Side-chain substitutions in a nanobody against Epsin-1

The target is the ENTH domain of human Epsin-1: NIVHNYSEAEIKVREATSNDPWGPSSSLMSEIADLTYNVVAFSEIMSMIWKRLNDHGKNWRHVYKAMTLMEYLIKTGSERVSQQCKENMYAVQTLKDFQYVDRDGKDQGVNVREKAKQLVALLRDEDRLREER

The starting nanobody, numbered sequentially rather than by an antibody scheme: QVQLVESGGGLVQPGGSLRLSCAASGFTFSRYMMIWVRQAPGKGPEWIAYILVSGTTIRDDSTKGRFTISRDNAKNTLYLQMTSLKPEDTALYYCARFPLSAPGYGYRGPGTQVTVSS

Predicted starting complex, target first:
């Protein structure tokens, strides 16, 4: 994964959102969450996540894992993570309509759509709790 | 109705500069992440850069820092400043709403042609 002088943070996000059939480990996501408190690493982490969310439909695992990581970081990382996601809520919302059917005819896009619904709900819930304070 | 209209393309010599504009209407521009994409003859679409609602930018390394995306929310306009243009930058350039892989991809403009040639 060291092809274009990727930083430590970038390497970890690429690993967490890879095509591997298994999801990212909680220890890896925890390491990334800790890095979100550094301003430079935060920028690198979020840039890689947004890049993965923009992947082609056949790479639905990149999109899904990027959303899984994003959800984890909203809950456990710097508050900057949730703030940036809220500011760009409409981008997350469009993933509720993500479409991909694999060569066997299975609707793999449903995995992304359901995760998108969960992410939007989380971001909206955090806003309501903040306002109720 | 959502509309995106690009302008500013044209014929330019290698090493030259161009500023592309994308006029947006029919939606709350300031609330959307935006993308510049290009498509060269015989190739698939290639995203170049995108810009978050806050103005934070994300660039593809392929342009080597020569292209800068920006936005003016008061004017509902997205920009792409291109410098040090090369023949391989010849393409149709269009703007779009992020992400490209979802229905928001259908909200893109017709594009503006950039041709870099002696």
């Amino acid at each position: 994964n060291i092809v274009h002088n990727y930083s430590e943070a970038e390497i970890k996000v690429r690993e967490a959102t890879s095509n591997d059939p298994w999801g990212p480990s909680s220890s890896l996501m925890s390491e990334i969450a800790d890095l979100t408190y550094n301003v430079v690493a935060f920028s690198e982490i979020m840039s890689m996540i947004w890049k993965r969310l923009n992947d082609h439909g056949k790479n639905w695992r990149h999109v899904y894992k990027a959303m899984t990581l994003m959800e984890y970081l909203i809950k456990t990382g710097s508050e900057r993570v949730s703030q940036q996601c809220k500011e760009n809520m409409y981008a997350v919302q469009t993933l509720k309509d993500f479409q991909y059917v694999d060569r066997d005819g299975k609707d793999q896009g449903v995995n992304v759509r359901e995760k998108a619904k969960q992410l939007v709900a989380l971001l909206r819930d955090e806003d309501r709790l903040r306002e109720e304070r | 109705q959502v509309q995106l209209v690009e302008s500013g393309g044209g014929l330019v010599q290698p090493g030259g500069s161009l500023r592309l504009s994308c006029a947006a209407s029919g939606f709350t521009f300031s609330r959307y992440m935006m993308i510049w994409v290009r498509q060269a003859p015989g190739k698939g679409p290639e995203w170049i850069a995108y810009i978050l609602v806050s103005g934070t930018t994300i660039r593809d390394d392929s342009t080597k820092g020569r292209f800068t995306i920006s936005r003016d929310n008061a004017k509902n306009t997205l920009y792409l400043q291109m410098t040090s243009l090369k023949p391989e930058d010849t393409a149709l350039y269009y703007c779009a709403r992020f992400p490209l892989s979802a229905p928001g991809y259908g909200y893109r403009g017709p594009g503006t042609q950039v041709t870099v040639s002696s």

Every structure and binding outcome here is computed, not measured.

1. Problem: In the binder's CDR3, S101 hydrogen-bonds to the backbone of target D55. Does S101G gain or lose affinity? Solution: Neither, by prediction, so the starting design remains the running best. Glycine only grazes target N54, while binder Y50 gains a hydrogen bond to target S47. The serine's bond appears dispensable.

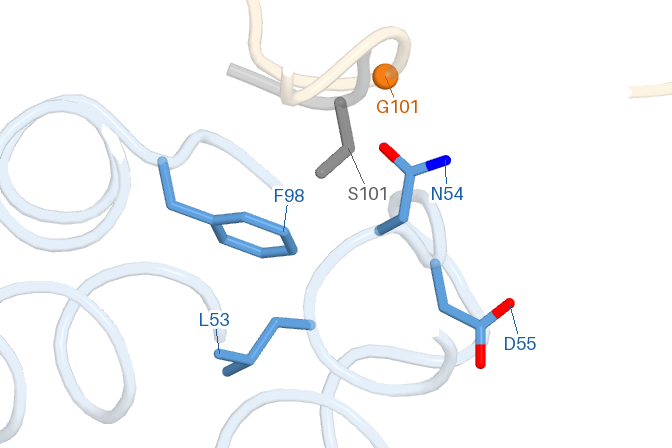
S101G near target L53, N54, D55 and F98, with the old side chain gray, the new orange and target residues blue. Throughout, dashed lines are the polar contacts of just the one model drawn; only those that persist from model to model count as bonds in the text.

2. Problem: S54, in CDR2, just brushes target E87. Would S54Y bind better or worse than the running best? Solution: Far worse, in the prediction. Tyrosine rests against E87, but binder V53 loses that contact and binder Y50 leaves target W50. The ring may displace its neighbours.

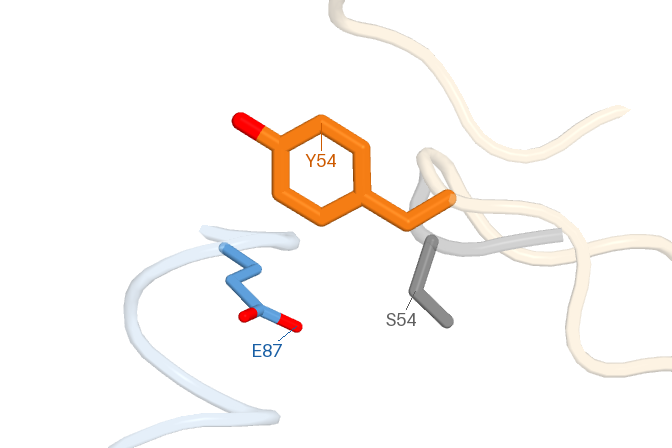
S54Y beside target E87.

3. Problem: M33, in CDR1, touches target W50 and A91, while I58, in CDR2, lies against target S47, W50 and K51. Which way does binding move with M33I and I58V? Solution: Predicted binding moves downward, and the pair is dropped. I33 adds target N88, V58 no longer reaches W50, and binder P99 leaves target N54. Neither substitution can be blamed alone.

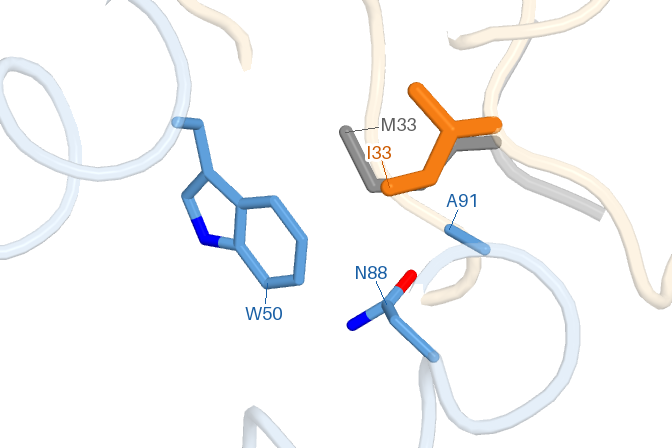
M33I with target W50, N88 and A91.

4. Problem: Binder M33 touches target W50 and A91, whereas T57, in CDR2, has no lasting partner. Does pairing M33I with T57I gain or lose affinity? Solution: It gains slightly in predicted affinity and becomes the running best. I33 again adds target N88, and I57 finds no consistent contact. The extra packing may help, though the two effects cannot be separated.

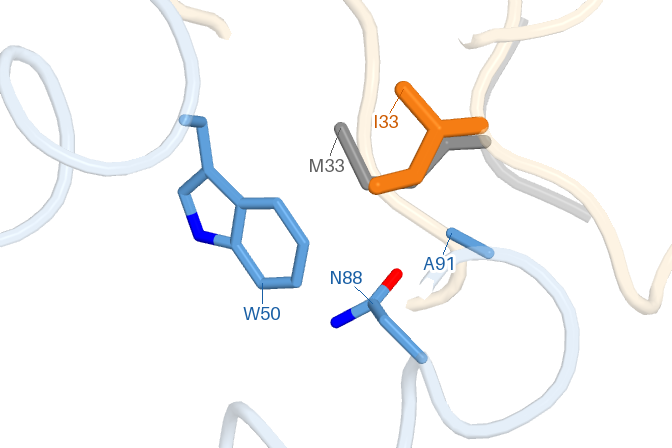
M33I among target W50, N88 and A91.

5. Problem: R31, in CDR1, leans on target Y90, and binder S54 skims target E87. Is a mutant with R31K and S54G a better or worse candidate to order? Solution: Slightly better, by prediction, and both substitutions are kept. K31 still meets Y90 and G54 still skims E87, so the contacts leave the gain unexplained.

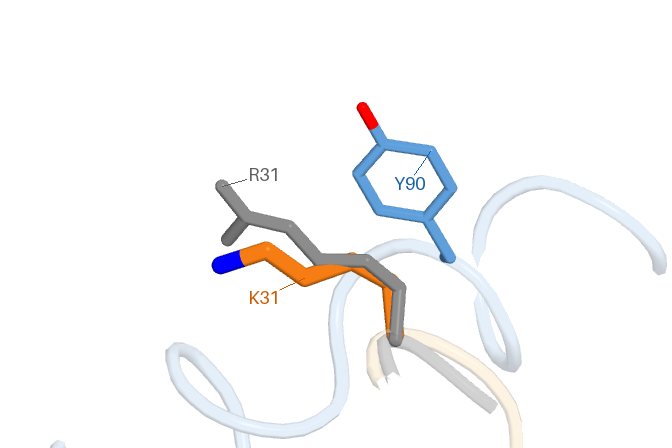
R31K against target Y90.

6. Problem: In CDR3, binder F98 nestles against target W50, L53, N54 and A91, while P103 now lacks a stable contact. Where does binding go with F98L and P103E? Solution: Sharply downward in the prediction, with no reliable binding arrangement. A smaller side chain may underfill this largely hydrophobic patch, or the added charge may be unwelcome.

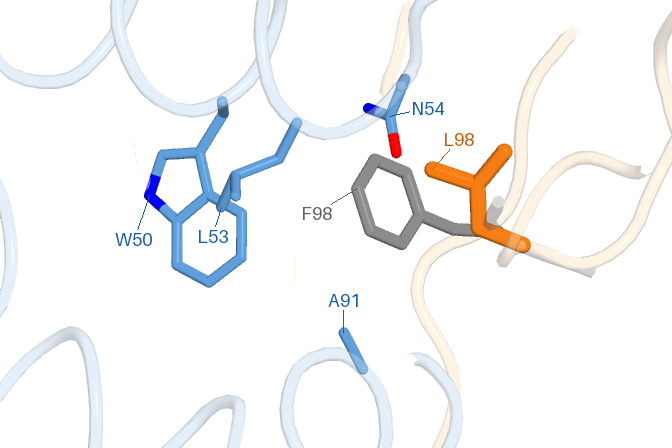
F98L with target W50, L53, N54 and A91.

7. Problem: Binder I58 contacts target S47, W50 and K51, and A102, in CDR3, has no regular partner. Do I58V and A102S together gain or lose affinity? Solution: They lose predicted affinity and are discarded. S102 grazes target Q99, while binder V58 and F98 both lose target W50. Reduced cover of that tryptophan might matter in this setting, but neither substitution is isolated.

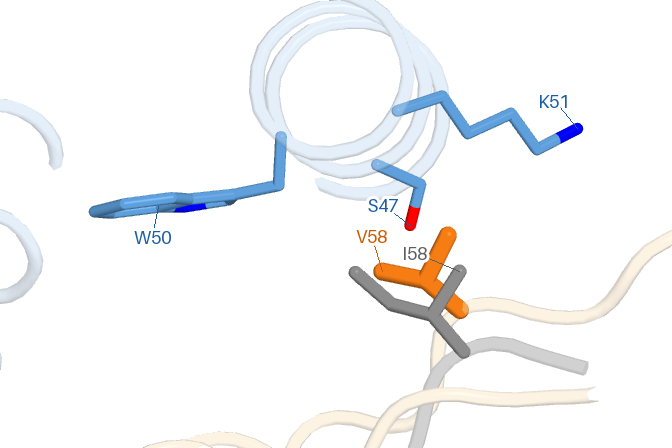
I58V with target S47, W50 and K51.

8. Problem: In CDR3, P99 now touches target L95, and S101 touches the target's F98. Would P99V with S101G bind better or worse? Solution: Better; predicted binding improves, giving a new running best. V99 meets target T94, and G101 lightly touches target L95 and F98. The binder shifts, forming hydrogen bonds from its I33 backbone to target Y90 and from its T56 to target Q84, while giving up some packing. A more flexible loop may allow this reseating.

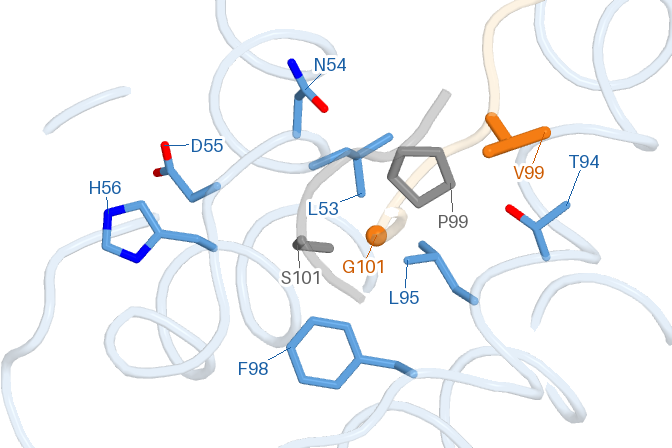
P99V and S101G near target N54, T94, L95 and F98.

9. Problem: Binder I33 touches target W50, N88 and Y90, and V53, in CDR2, touches target E87 and N88. Their backbones hydrogen-bond to Y90 and N88, respectively. Which direction does binding take with I33Y and V53T? Solution: Steeply downward, by prediction, and no convincing complex emerges. Tyrosine may be too bulky, or polar threonine may be a poor replacement for valine.

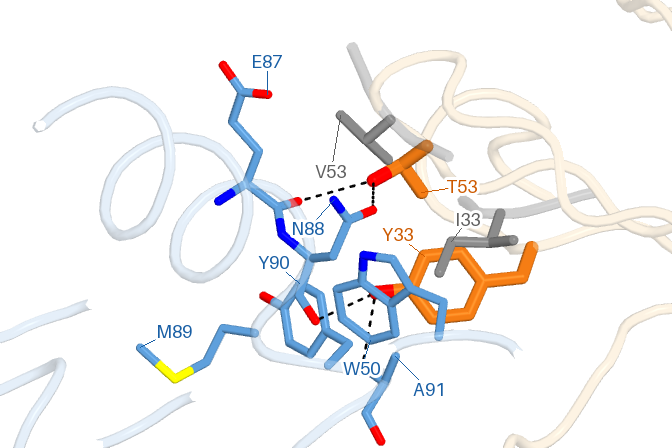
I33Y and V53T near target W50, E87, N88 and Y90.

10. Problem: Binder I58 sits against target S47, W50 and K51. Does I58Y gain or lose affinity? Solution: It suffers a large predicted loss. Tyrosine keeps S47 and K51 but misses W50, and the hydrogen bonds from binder I33 to target Y90 and binder Y50 to target W50 disappear. The large ring probably pushes the binder out of register.

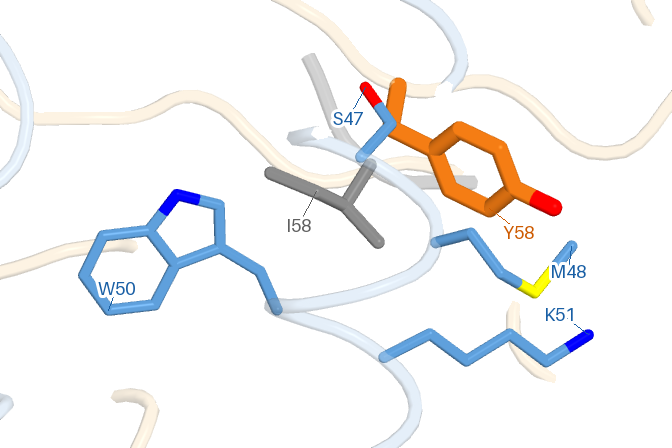
I58Y with target S47, M48, W50 and K51.

11. Problem: In CDR2, L52 contacts target W50, Q84 and N88, while V53 touches target E87 and bonds through its backbone to N88. Would L52Y with V53H bind better or worse? Solution: Far worse, as modelled, and the binder cannot be placed with confidence. Two rings may not fit where aliphatic side chains lie against the target's helices.

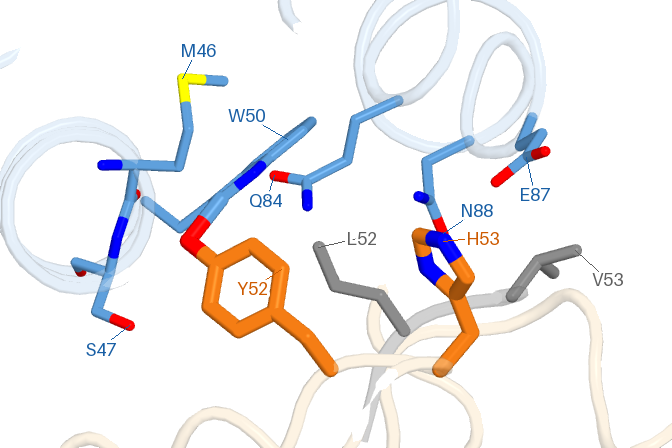
L52Y and V53H near target W50, Q84, E87 and N88.

12. Problem: Binder I58 meets target S47, W50 and K51. L100, in CDR3, lies among target W50, L53, N54, A91 and L95, its backbone bonded to target T94. Which way do I58S and L100Y move binding? Solution: Far downward, in the prediction. S58 scarcely reaches S47. Y100 bonds to the L53 backbone and reaches target V63 and F98, but abandons W50 and A91. The new contacts apparently cannot replace the hydrophobic packing lost at the two sites.

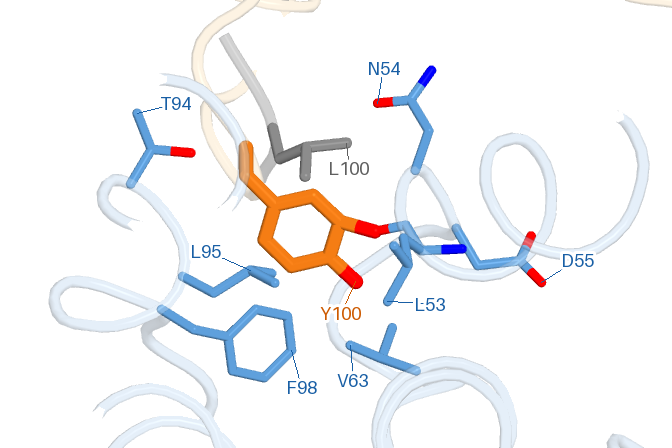
L100Y with target L53, N54, V63, T94, L95 and F98.

13. Problem: Binder K31 now only grazes target Y90, while binder L100 contacts target W50, L53, N54, A91 and L95. Do K31V and L100V gain or lose affinity? Solution: They lose heavily in predicted affinity. V31 still grazes Y90, V100 loses N54, and hydrogen bonds from binder R59 and D61 to target K51 and Y6 vanish. Valine may be too short at 100, although K31V could contribute.

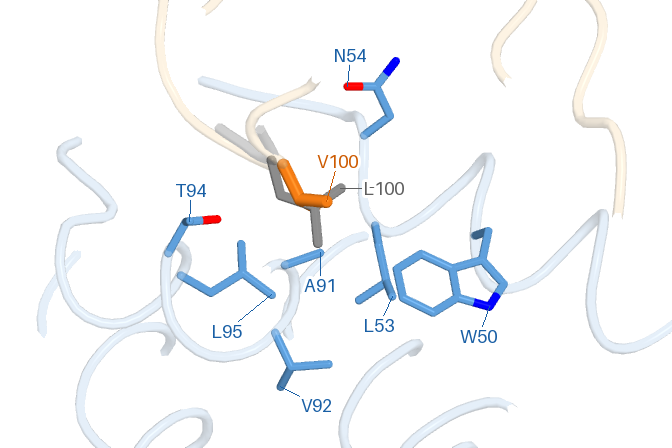
L100V with target W50, L53, N54, A91 and L95.

14. Problem: In CDR2, Y50 rests on target W50 and hydrogen-bonds to its backbone, while V53 engages target E87 and N88. Is Y50V with V53Y a better or worse candidate to order? Solution: Far worse; predicted binding drops and no dependable placement is found. Removing the tyrosine hydroxyl, crowding position 53, or both could be responsible.

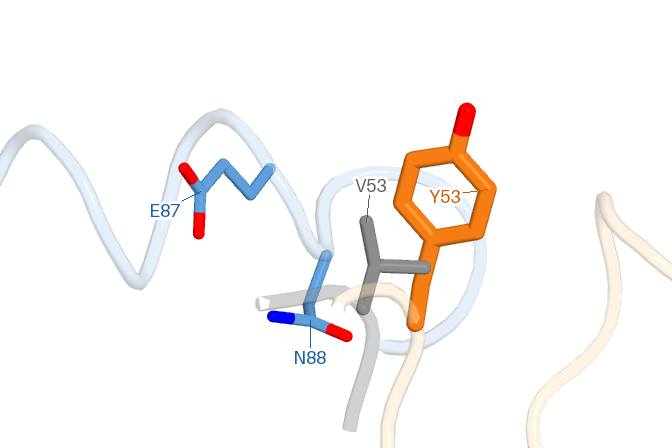
V53Y beside target E87 and N88.

15. Problem: Binder I58 touches target S47, W50 and K51. Which direction does binding move with I58V alone? Solution: Upward, by prediction, and the substitution is kept. Valine retains S47 and K51 but loses W50, and binder F98 loses a backbone hydrogen bond to target Y90, so the contacts do not explain the gain. Mutants 3 and 7 fare worse with this same substitution, suggesting that its effect depends on its partners or on the shift in mutant 8.

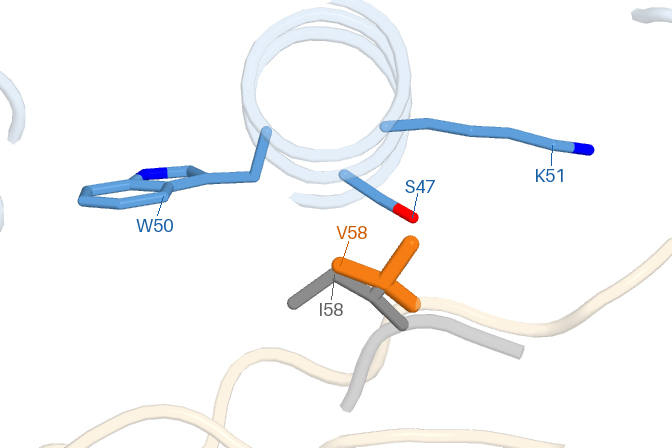
I58V beside target S47, W50 and K51.

The best design overall carries R31K, M33I, S54G, T57I, I58V, P99V and S101G, has a confidently modelled interface, and is predicted to bind far better than the start: QVQLVESGGGLVQPGGSLRLSCAASGFTFSKYIMIWVRQAPGKGPEWIAYILVGGTIVRDDSTKGRFTISRDNAKNTLYLQMTSLKPEDTALYYCARFVLGAPGYGYRGPGTQVTVSS

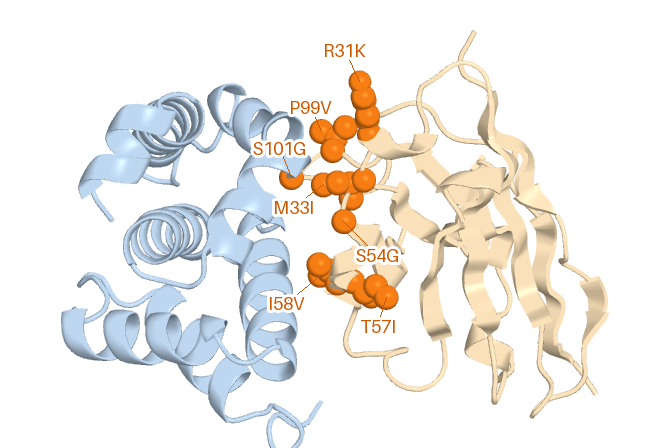
The final complex, with the target pale blue, the binder pale orange and side chains that differ from the start as orange spheres.

The predictions favor medium-sized aliphatic side chains against this target's helices: binder L100 in the patch formed by target W50, L53, A91 and L95, binder I33, L52 and V53 around target N88, and binder V58 against target S47 and K51. The binder's existing aromatics complete the packing, with Y32 on target Y90, W47 on target K51, and Y50 and F98 on target N54.

The favored design also has polar anchors. The backbones of binder I33, V53, I57 and R59 hydrogen-bond to the target, as do binder Y50 and T56, while framework D61 and K64 form salt bridges with target K51 and E10. In CDR3, the predictions prefer V99 and G101 as a pair.

They disfavor tyrosine at binder positions 54 and 58. On the less certain evidence of paired substitutions, they also disfavor new rings at 33, 52, 53 and 100, and smaller side chains at 50, 98 and 100.